The target was the acyl carrier protein from Eubacteriales.

Target sequence: MFMFDKVKQLLVEELQIDESEITLDAELSRDLGINSIDLADLILRCEEQFNIEIPEDDANEFITVGDVVNYLESL

Starting antibody Fv, numbered sequentially along each chain: VH: QVQLVQSGAEVKKPGASVKVSCKASGYTFIYWLMHWVRQAPGQGLEWMGRINGYDGTTKYAPRLQDRVTMTRDTSTSTVYMELSSLRSEDTAVYYCARELELSLDYWGQGTTVTVSS VL: DVVMTQSPLSLPVTLGQPASISCKSSQSLVDSERPTLLNWFQQRPGQSPRRLIYWVSKRASGVPDRFSGSGSGTDFTLKISRVEAEDVGVYYCMQSLELPLTFGQGTRLEIK

Backbone model:
């Protein structure tokens, strides 16, 4: 399963985002409606699912779905 | 190491087409958007368009949309930019550049395209 | 299209002295749901552009801290606190709020 598909699944299951709106260039806030509370939840779920720790400074760089996917893929 | 390696220089006549390649390495190609930017001699930078590595969808600069086509080959991690109906004003260095943070973080070495009669 | 206007277009600077480059956008780059998407690039002679600054003030990886960016709304500034010989080149601002992406005209920095 590609990392993009894993992130998409998290967005659908944890945040109820419409799967059809999830593309690499989709913006978490502007396009998907993810607020700061939702982002914190997404980060926590990513840390749990991938058994990693995501520093706040790194998470602050996440604007698009692609940013998240690329970060996770680089680990 | 992230690398964007572009195809070699081209000399074309007006009315011809050119296809420039940009081969990516050092990262997972399909997760990234790739942009094309050109620079005429002694001039500034002009954005041409972008392509999504995952699904191949494109957006083009309105000035060029009738003449530019961008494609990608996921098996070779390569994007292509084709510009048709070339004019002398299309003489430029053509760059591919990778998108990160809604910015352009890595640039290819550039490909010189010369259009002369 | 968002027009980006740089000044000065030519900037001769004495080695070791500060330099400042202005970039103005034809419309505000503020968005309530995004950082301010103003970028700076350096193009050394004969080279491709290199990212210096994104989101107005964030330095890209490997960029020395003598480079800094500031500004808001429509007015942005790139500063070099102490110009070094390797800083010779052309500097471009770029907005990435809207497509098409648009660049300033460039500022040529030279050592006088």
């Amino acid at each position: 399963m590609f990392m993009f598909d894993k992130v998409k699944q998290l967005l659908v299951e944890e945040l109820q985002i419409d799967e059809s709106e999830i593309t690499l260039d989709a913006e978490l806030s502007r396009d998907l409606g993810i607020n700061s509370i939702d982002l914190a939840d997404l980060i926590l779920r990513c840390e749990e699912q991938f058994n990693i720790e995501i520093p706040e400074d790194d998470a602050n760089e996440f604007i698009t779905v692609g940013d998240v996917v690329n970060y996770l893929e680089s680990l | 190491q992230v690398q964007l390696v572009q195809s070699g220089a081209e000399v074309k006549k007006p009315g011809a087409s050119v296809k420039v390649s940009c081969k990516a390495s050092g990262y997972t190609f399909i997760y990234w958007l790739m942009h094309w930017v050109r620079q005429a001699p002694g001039q500034g930078l002009e954005w041409m368009g972008r392509i999504n590595g995952y699904d191949g969808t494109t957006k083009y600069a309105p000035r060029l949309q009738d003449r530019v086509t961008m494609t990608r080959d996921t098996s070779t991690s390569t994007v292509y930019m084709e510009l048709s109906s070339l004019r002398s004003e299309d003489t430029a260095v053509y760059y591919c550049a990778r998108e990160l943070e809604l910015s352009l973080d890595y640039w290819g070495q550039g490909t010189t395209v010369t259009v002369s009669s | 299209d968002v027009v980006m206007t740089q000044s000065p277009l030519s900037l001769p600077v004495t080695l070791g002295q500060p330099a400042s480059i202005s970039c103005k956008s034809s419309q505000s780059l503020v968005d309530s749901e995004r950082p301010t998407l103003l970028n700076w690039f350096q193009q050394r002679p004969g080279q491709s552009p290199r990212r210096l600054i994104y989101w107005v003030s964030k330095r890209a990886s490997g960029v020395p801290d003598r480079f800094s960016g500031s500004g808001s709304g429509t007015d942005f500034t790139l500063k070099i606190s102490r110009v070094e010989a390797e800083d010779v080149g052309v500097y471009y601002c770029m907005q990435s709020l809207e497509l098409p992406l648009t660049f300033g005209q460039g500022t040529r920095l030279e050592i006088k």

All structures and binding effects described here were predicted by computation, and none was measured.

The first mutant combined light-chain E33V and Y54V, and made little difference to predicted binding. In CDR-L1, valine kept the glutamate's contact with target S29 but not with R30. At the framework position, the tyrosine's hydrogen bond and packing with target E61 disappeared, and heavy-chain T28 also lost its hydrogen bond to target E73. These contacts may have been dispensable, or the mutations may have offset each other. The starting design remained the parent.

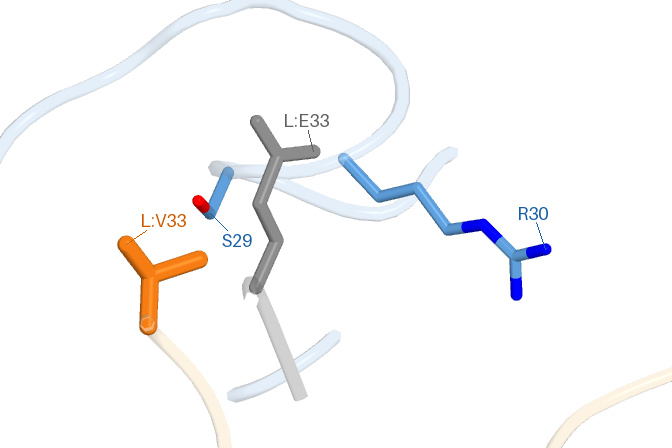
Light-chain E33V beside target S29 and R30, with the old side chain in gray, the new one in orange and target residues in blue. In every panel, a dashed line is a polar contact in that particular model; the description keeps to bonds found in a majority of the models.

The heavy-chain E101S mutant's predicted grip was far tighter than the parent's. This CDR-H3 glutamate had sat close to another negative charge, target E61. Serine instead hydrogen-bonded to the backbone of E61, while its own backbone bonded to target D67. Removing the repulsion probably let the loop settle against this acidic patch. Although heavy-chain Y31 lost contact with target F2, E101S was carried forward.

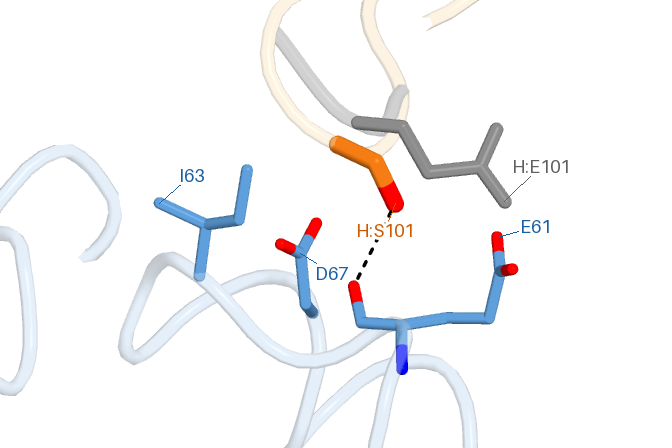
Heavy-chain E101S with target E61, I63 and D67.

With light-chain P35N and L37F, computed binding strength was higher than for the parent. The two CDR-L1 positions traded roles at target I63: asparagine only grazed the side chain that proline had packed against, whereas phenylalanine made a contact that leucine had scarcely reached. Light-chain S32 gained a hydrogen bond to target S29, and light-chain L97 gained packing and a backbone hydrogen bond with target R30. The losses included the salt bridge from light-chain R34 to target E27. This comparison could not divide the credit, and both mutations entered the parent.

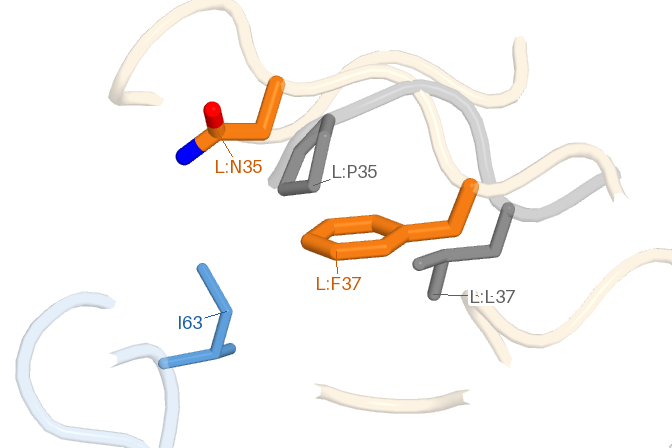
Light-chain P35N and L37F around target I63.

For light-chain N35I, predicted binding worsened sharply. Asparagine had only brushed target I63, and the mutant had no reliable bound structure from which to read new contacts. A beta-branched side chain may have suited this loop poorly, despite the hydrophobic partner nearby.

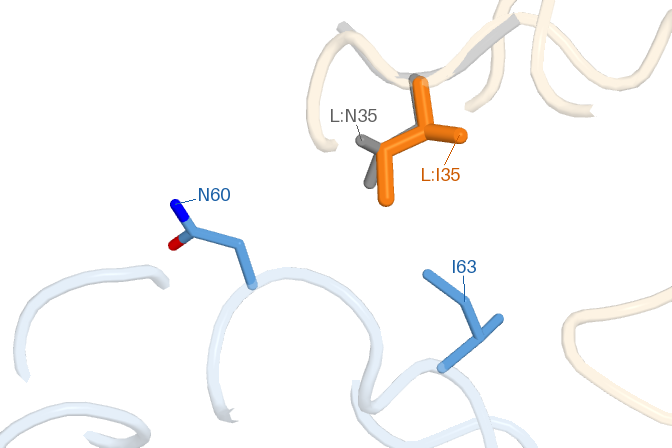
Light-chain N35I laid onto the parent's pose, near target N60 and I63.

The computed verdict on heavy-chain R50S with L102F was a large loss. The CDR-H2 arginine had formed a salt bridge with target D25, and the CDR-H3 leucine had rested against target I63. The mutant could not be placed with confidence. Serine could not supply the charge, and phenylalanine may have been too bulky, but their effects were not separable.

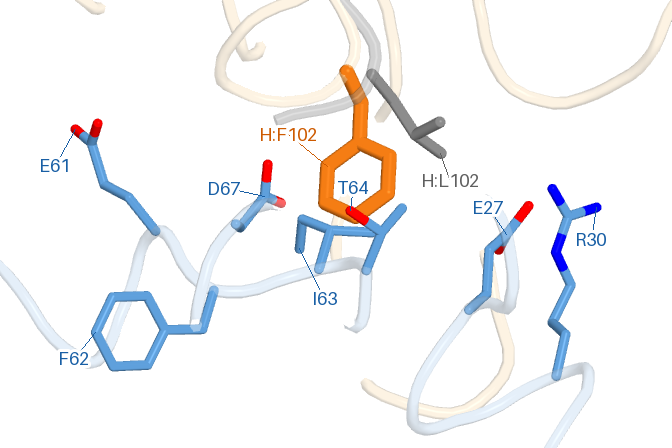
Heavy-chain L102F laid onto the parent's pose, among target residues including E27, I63 and T64.

Heavy-chain L100H had essentially no effect on predicted binding. This CDR-H3 leucine had grazed target D67, and histidine made similarly marginal contacts with target E61, D67 and N70. Neither seemed engaged enough to matter, so the parent kept leucine.

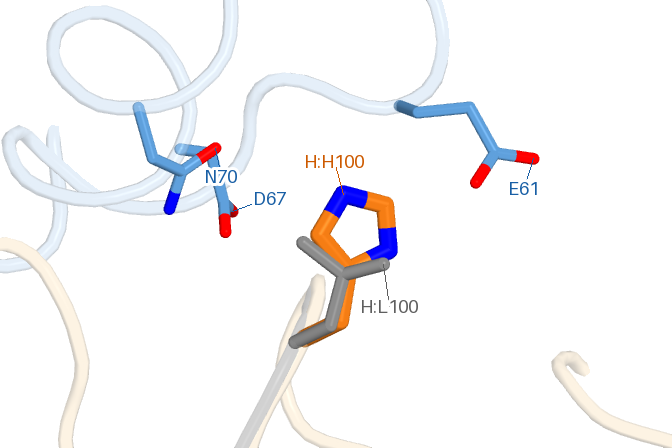
Heavy-chain L100H with target E61, D67 and N70.

Pairing heavy-chain Y54M with E99T brought a large loss in predicted complex formation. The CDR-H2 tyrosine had covered target F4 and L24, while the CDR-H3 glutamate had hardly reached target T64. No dependable pose emerged. Taking a broad ring off a hydrophobic patch was a plausible cause, although the glutamate might also have supported its own loop.

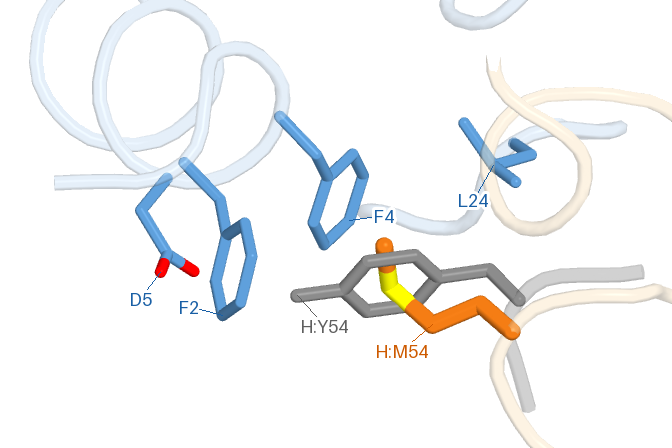
Heavy-chain Y54M with target F2, F4, D5 and L24.

The heavy-chain L102W mutant's modelled grip was far looser than the parent's. Leucine had packed against target I63, but tryptophan yielded no convincing complex. As a single mutation, it suggested that this site could not accommodate a large, rigid ring.

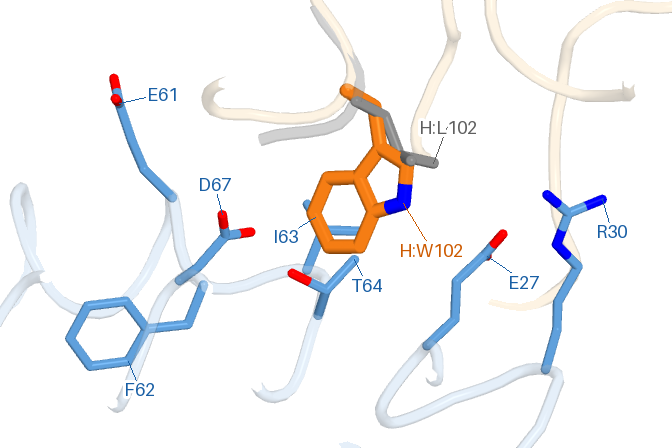
Heavy-chain L102W laid onto the parent's pose, among target residues including E27, I63 and T64.

Predicted binding strength for heavy-chain T28N was about level with the parent's. The CDR-H1 threonine had lain against target E73, which asparagine only skimmed. That contact apparently contributed little, and the parent was unchanged.

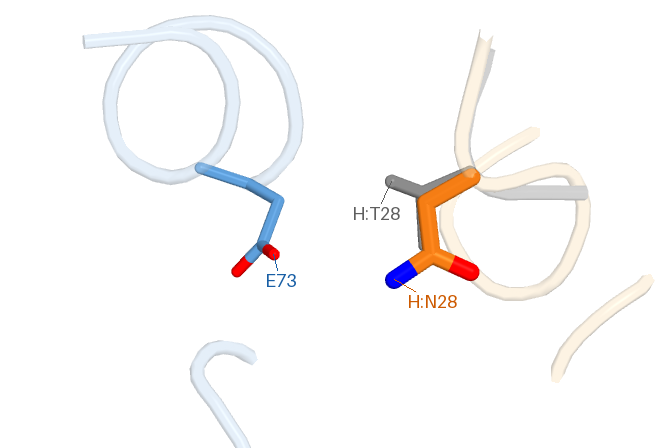
Heavy-chain T28N beside target E73.

With the reversion light-chain N35P, predicted binding improved. Proline again packed against target I63, where asparagine had made little contact, and its ring may also have steadied CDR-L1. Light-chain R34 recovered its salt bridge to target E27, though it came near the like charge of target R30, and heavy-chain Y31 gained contact with target N70. The hydrogen bonds from light-chain S32 and L97 were lost.

This mutant became the parent. It differed from the earlier heavy-chain E101S design only by light-chain L37F, so the phenylalanine could now be credited with a predicted gain. Target I63 seemed best served by proline and phenylalanine together.

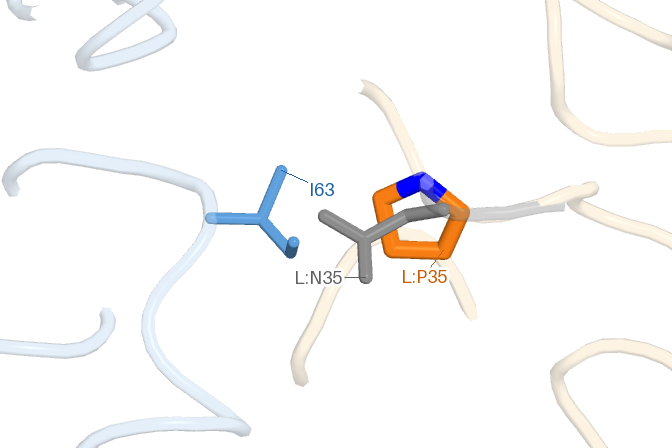
Light-chain N35P beside target I63.

For heavy-chain Y31D with light-chain F37T, the prediction was a heavy loss. The CDR-H1 tyrosine had spanned target M3, F4, V69, N70 and E73 and hydrogen-bonded to the M3 backbone. Aspartate bonded to the target's F4 backbone instead and packed only against V69 and E73, bringing a negative charge close to the latter. Threonine gave up the phenylalanine's contact with target I63, and heavy-chain S101 lost its bond to target E61. Stripping aromatic surface from both sites probably contributed, in unknown proportions.

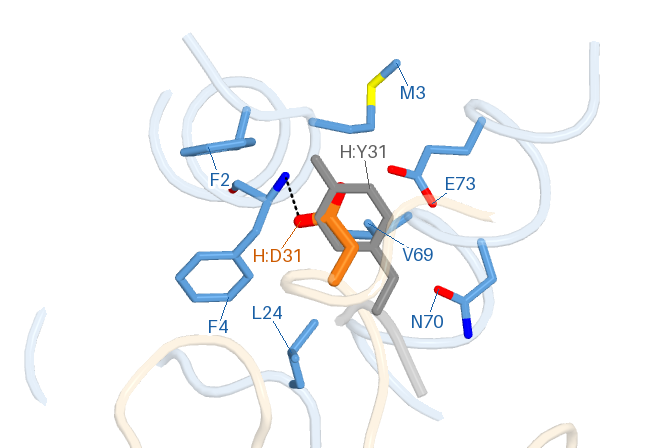
Heavy-chain Y31D among target residues including M3, F4, V69 and E73.

Heavy-chain Y54M with S101L greatly weakened predicted binding. The antibody adopted a different pose: methionine met target R30 rather than F4 and L24, and leucine lay against target L39, whereas serine had bonded to target E61 and D67. The new contacts looked like a poor substitute for the original site, but neither mutation could be blamed alone.

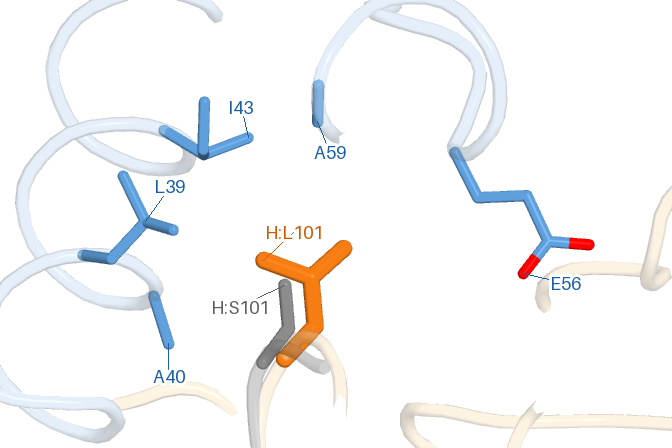
Heavy-chain S101L with the parent laid onto the new pose, near target L39, A40, I43, E56 and A59.

The consequence of heavy-chain N52Y was a large drop in predicted binding. This CDR-H2 asparagine had fitted against target L24, and the mutant gave no trustworthy pose. With heavy-chain L33 and Y54 also gathered around that leucine, there may have been no room for another ring.

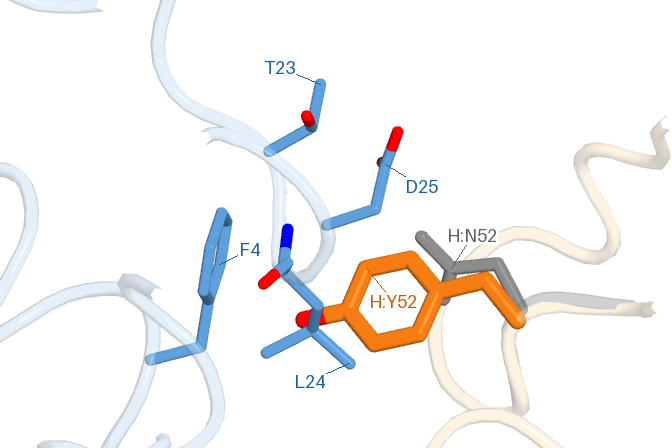
Heavy-chain N52Y laid onto the parent's pose, near target F4, T23, L24 and D25.

The heavy-chain L102I mutant was predicted to hold the target more loosely than the parent did. Isoleucine kept leucine's contacts with target E27 and I63 and added T64. However, heavy-chain I30, Y31 and L33 lost their packing against target F2, N70 and L24, respectively. Moving the side-chain branch may have shifted the antibody enough to loosen CDR-H1.

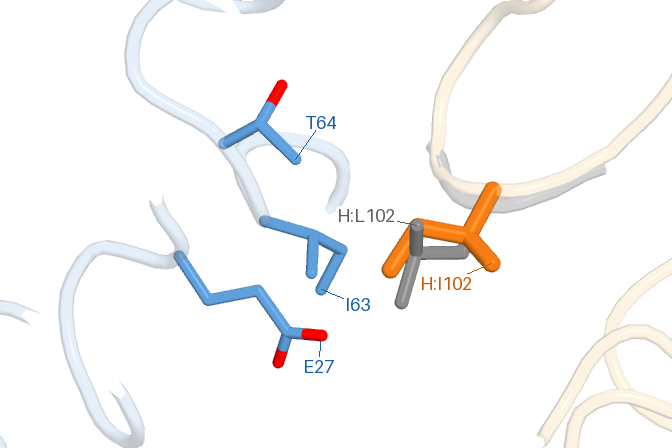
Heavy-chain L102I with target E27, I63 and T64.

Computed binding strength for heavy-chain S101Y with L102F was far below the parent's. Serine had supplied hydrogen bonds to target E61 and D67, and leucine had packed against target E27 and I63. No reliable complex was found, perhaps because two adjacent rings overcrowded this part of CDR-H3.

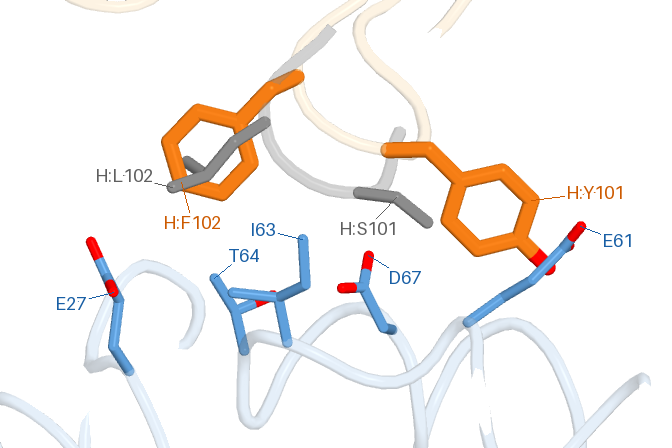
Heavy-chain S101Y and L102F with target E27, E61, I63, T64 and D67.

When heavy-chain I30Y was combined with S101K, predicted binding worsened greatly. In CDR-H1, tyrosine retained isoleucine's contact with target F2. Lysine exchanged serine's bond to the target E61 backbone for a salt bridge with that residue, and kept the backbone bond to target D67. Elsewhere, gains and losses were mixed, including loss of light-chain Y54 packing against target E61. The contacts did not clearly explain the result, but an attractive charge pair was evidently no guarantee of improvement.

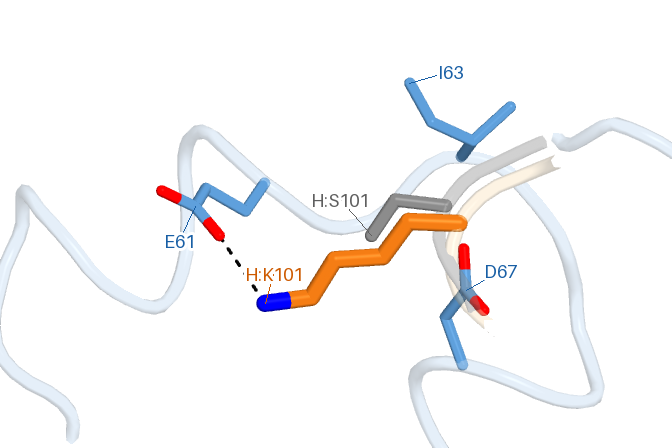
Heavy-chain S101K with target E61, I63 and D67.

The modelled verdict on heavy-chain Y31R was a severe loss. The pose changed, and arginine hydrogen-bonded to the backbone of target N60, leaving the tyrosine's site around target M3, F4 and V69. A flexible, charged side chain apparently could not replace the ring there, even with target E73 nearby.

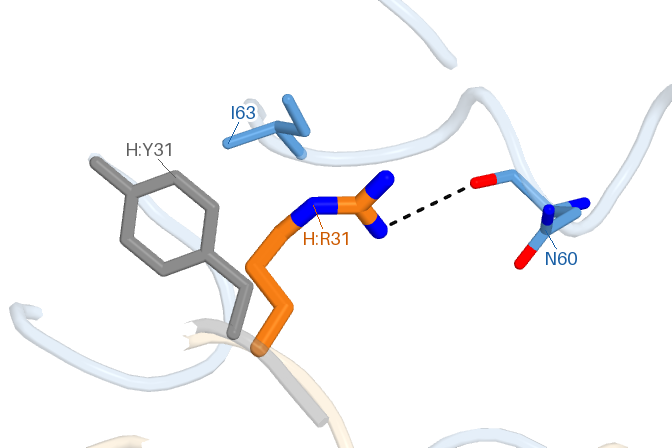
Heavy-chain Y31R with the parent laid onto the new pose, near target N60 and I63.

Heavy-chain I30F weakened predicted binding by a wide margin. Both side chains packed against target F2, while heavy-chain Y31 exchanged its packing with target N70 for a backbone hydrogen bond. Such small changes did not account for the size of the loss. The result did suggest that the earlier heavy-chain I30Y could have been harmful independently of S101K.

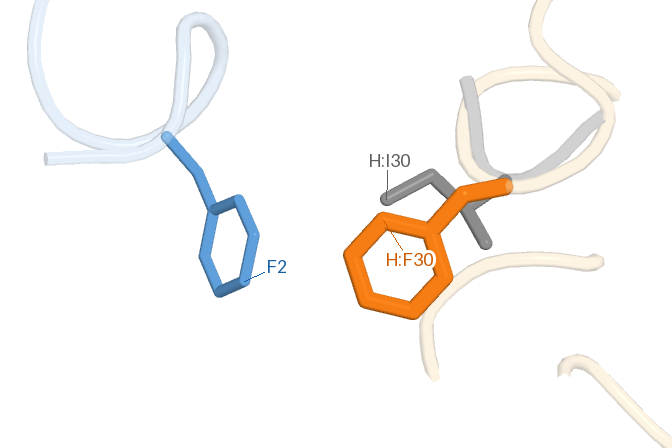
Heavy-chain I30F beside target F2.

The best design overall carried heavy-chain E101S and light-chain L37F, with the original light-chain P35 restored. Its interface was modelled with confidence, and it was predicted to bind far better than the starting antibody.

Final sequence: VH: QVQLVQSGAEVKKPGASVKVSCKASGYTFIYWLMHWVRQAPGQGLEWMGRINGYDGTTKYAPRLQDRVTMTRDTSTSTVYMELSSLRSEDTAVYYCARELSLSLDYWGQGTTVTVSS VL: DVVMTQSPLSLPVTLGQPASISCKSSQSLVDSERPTFLNWFQQRPGQSPRRLIYWVSKRASGVPDRFSGSGSGTDFTLKISRVEAEDVGVYYCMQSLELPLTFGQGTRLEIK

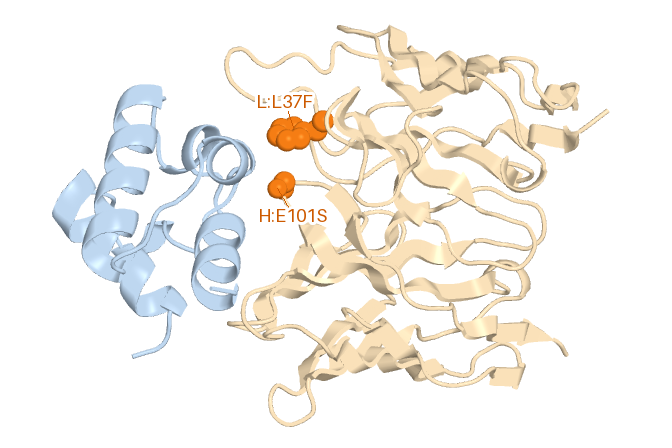
The whole final complex, with the target in pale blue, the antibody in pale orange and the side chains that differ from the start as orange spheres.

Above all, the predictions favored a small, neutral hydrogen-bonding residue, serine, at heavy-chain 101, facing target E61 and D67. They also favored hydrophobic packing around target I63 from light-chain P35 and F37 and heavy-chain L102, with light-chain W55 alongside. Heavy-chain Y31 supplied the preferred ring over target M3, F4 and V69, next to an aliphatic heavy-chain I30 against target F2, while a compact heavy-chain N52 suited target L24.

Heavy-chain Y54 over target F4 and L24, and heavy-chain R50 paired with target D25, also looked worth keeping, though both were changed only in double mutants. Light-chain R34 and K58 formed salt bridges to target E27 and E61 but were never mutated. Heavy-chain 28 and 100 tolerated the mutations tried, as did light-chain 33 and 54 together. The predictions argued against an acidic residue at heavy-chain 101, a charged replacement for heavy-chain Y31, isoleucine at light-chain 35 or heavy-chain 102, and aromatic bulk at heavy-chain 30, 52 or 102.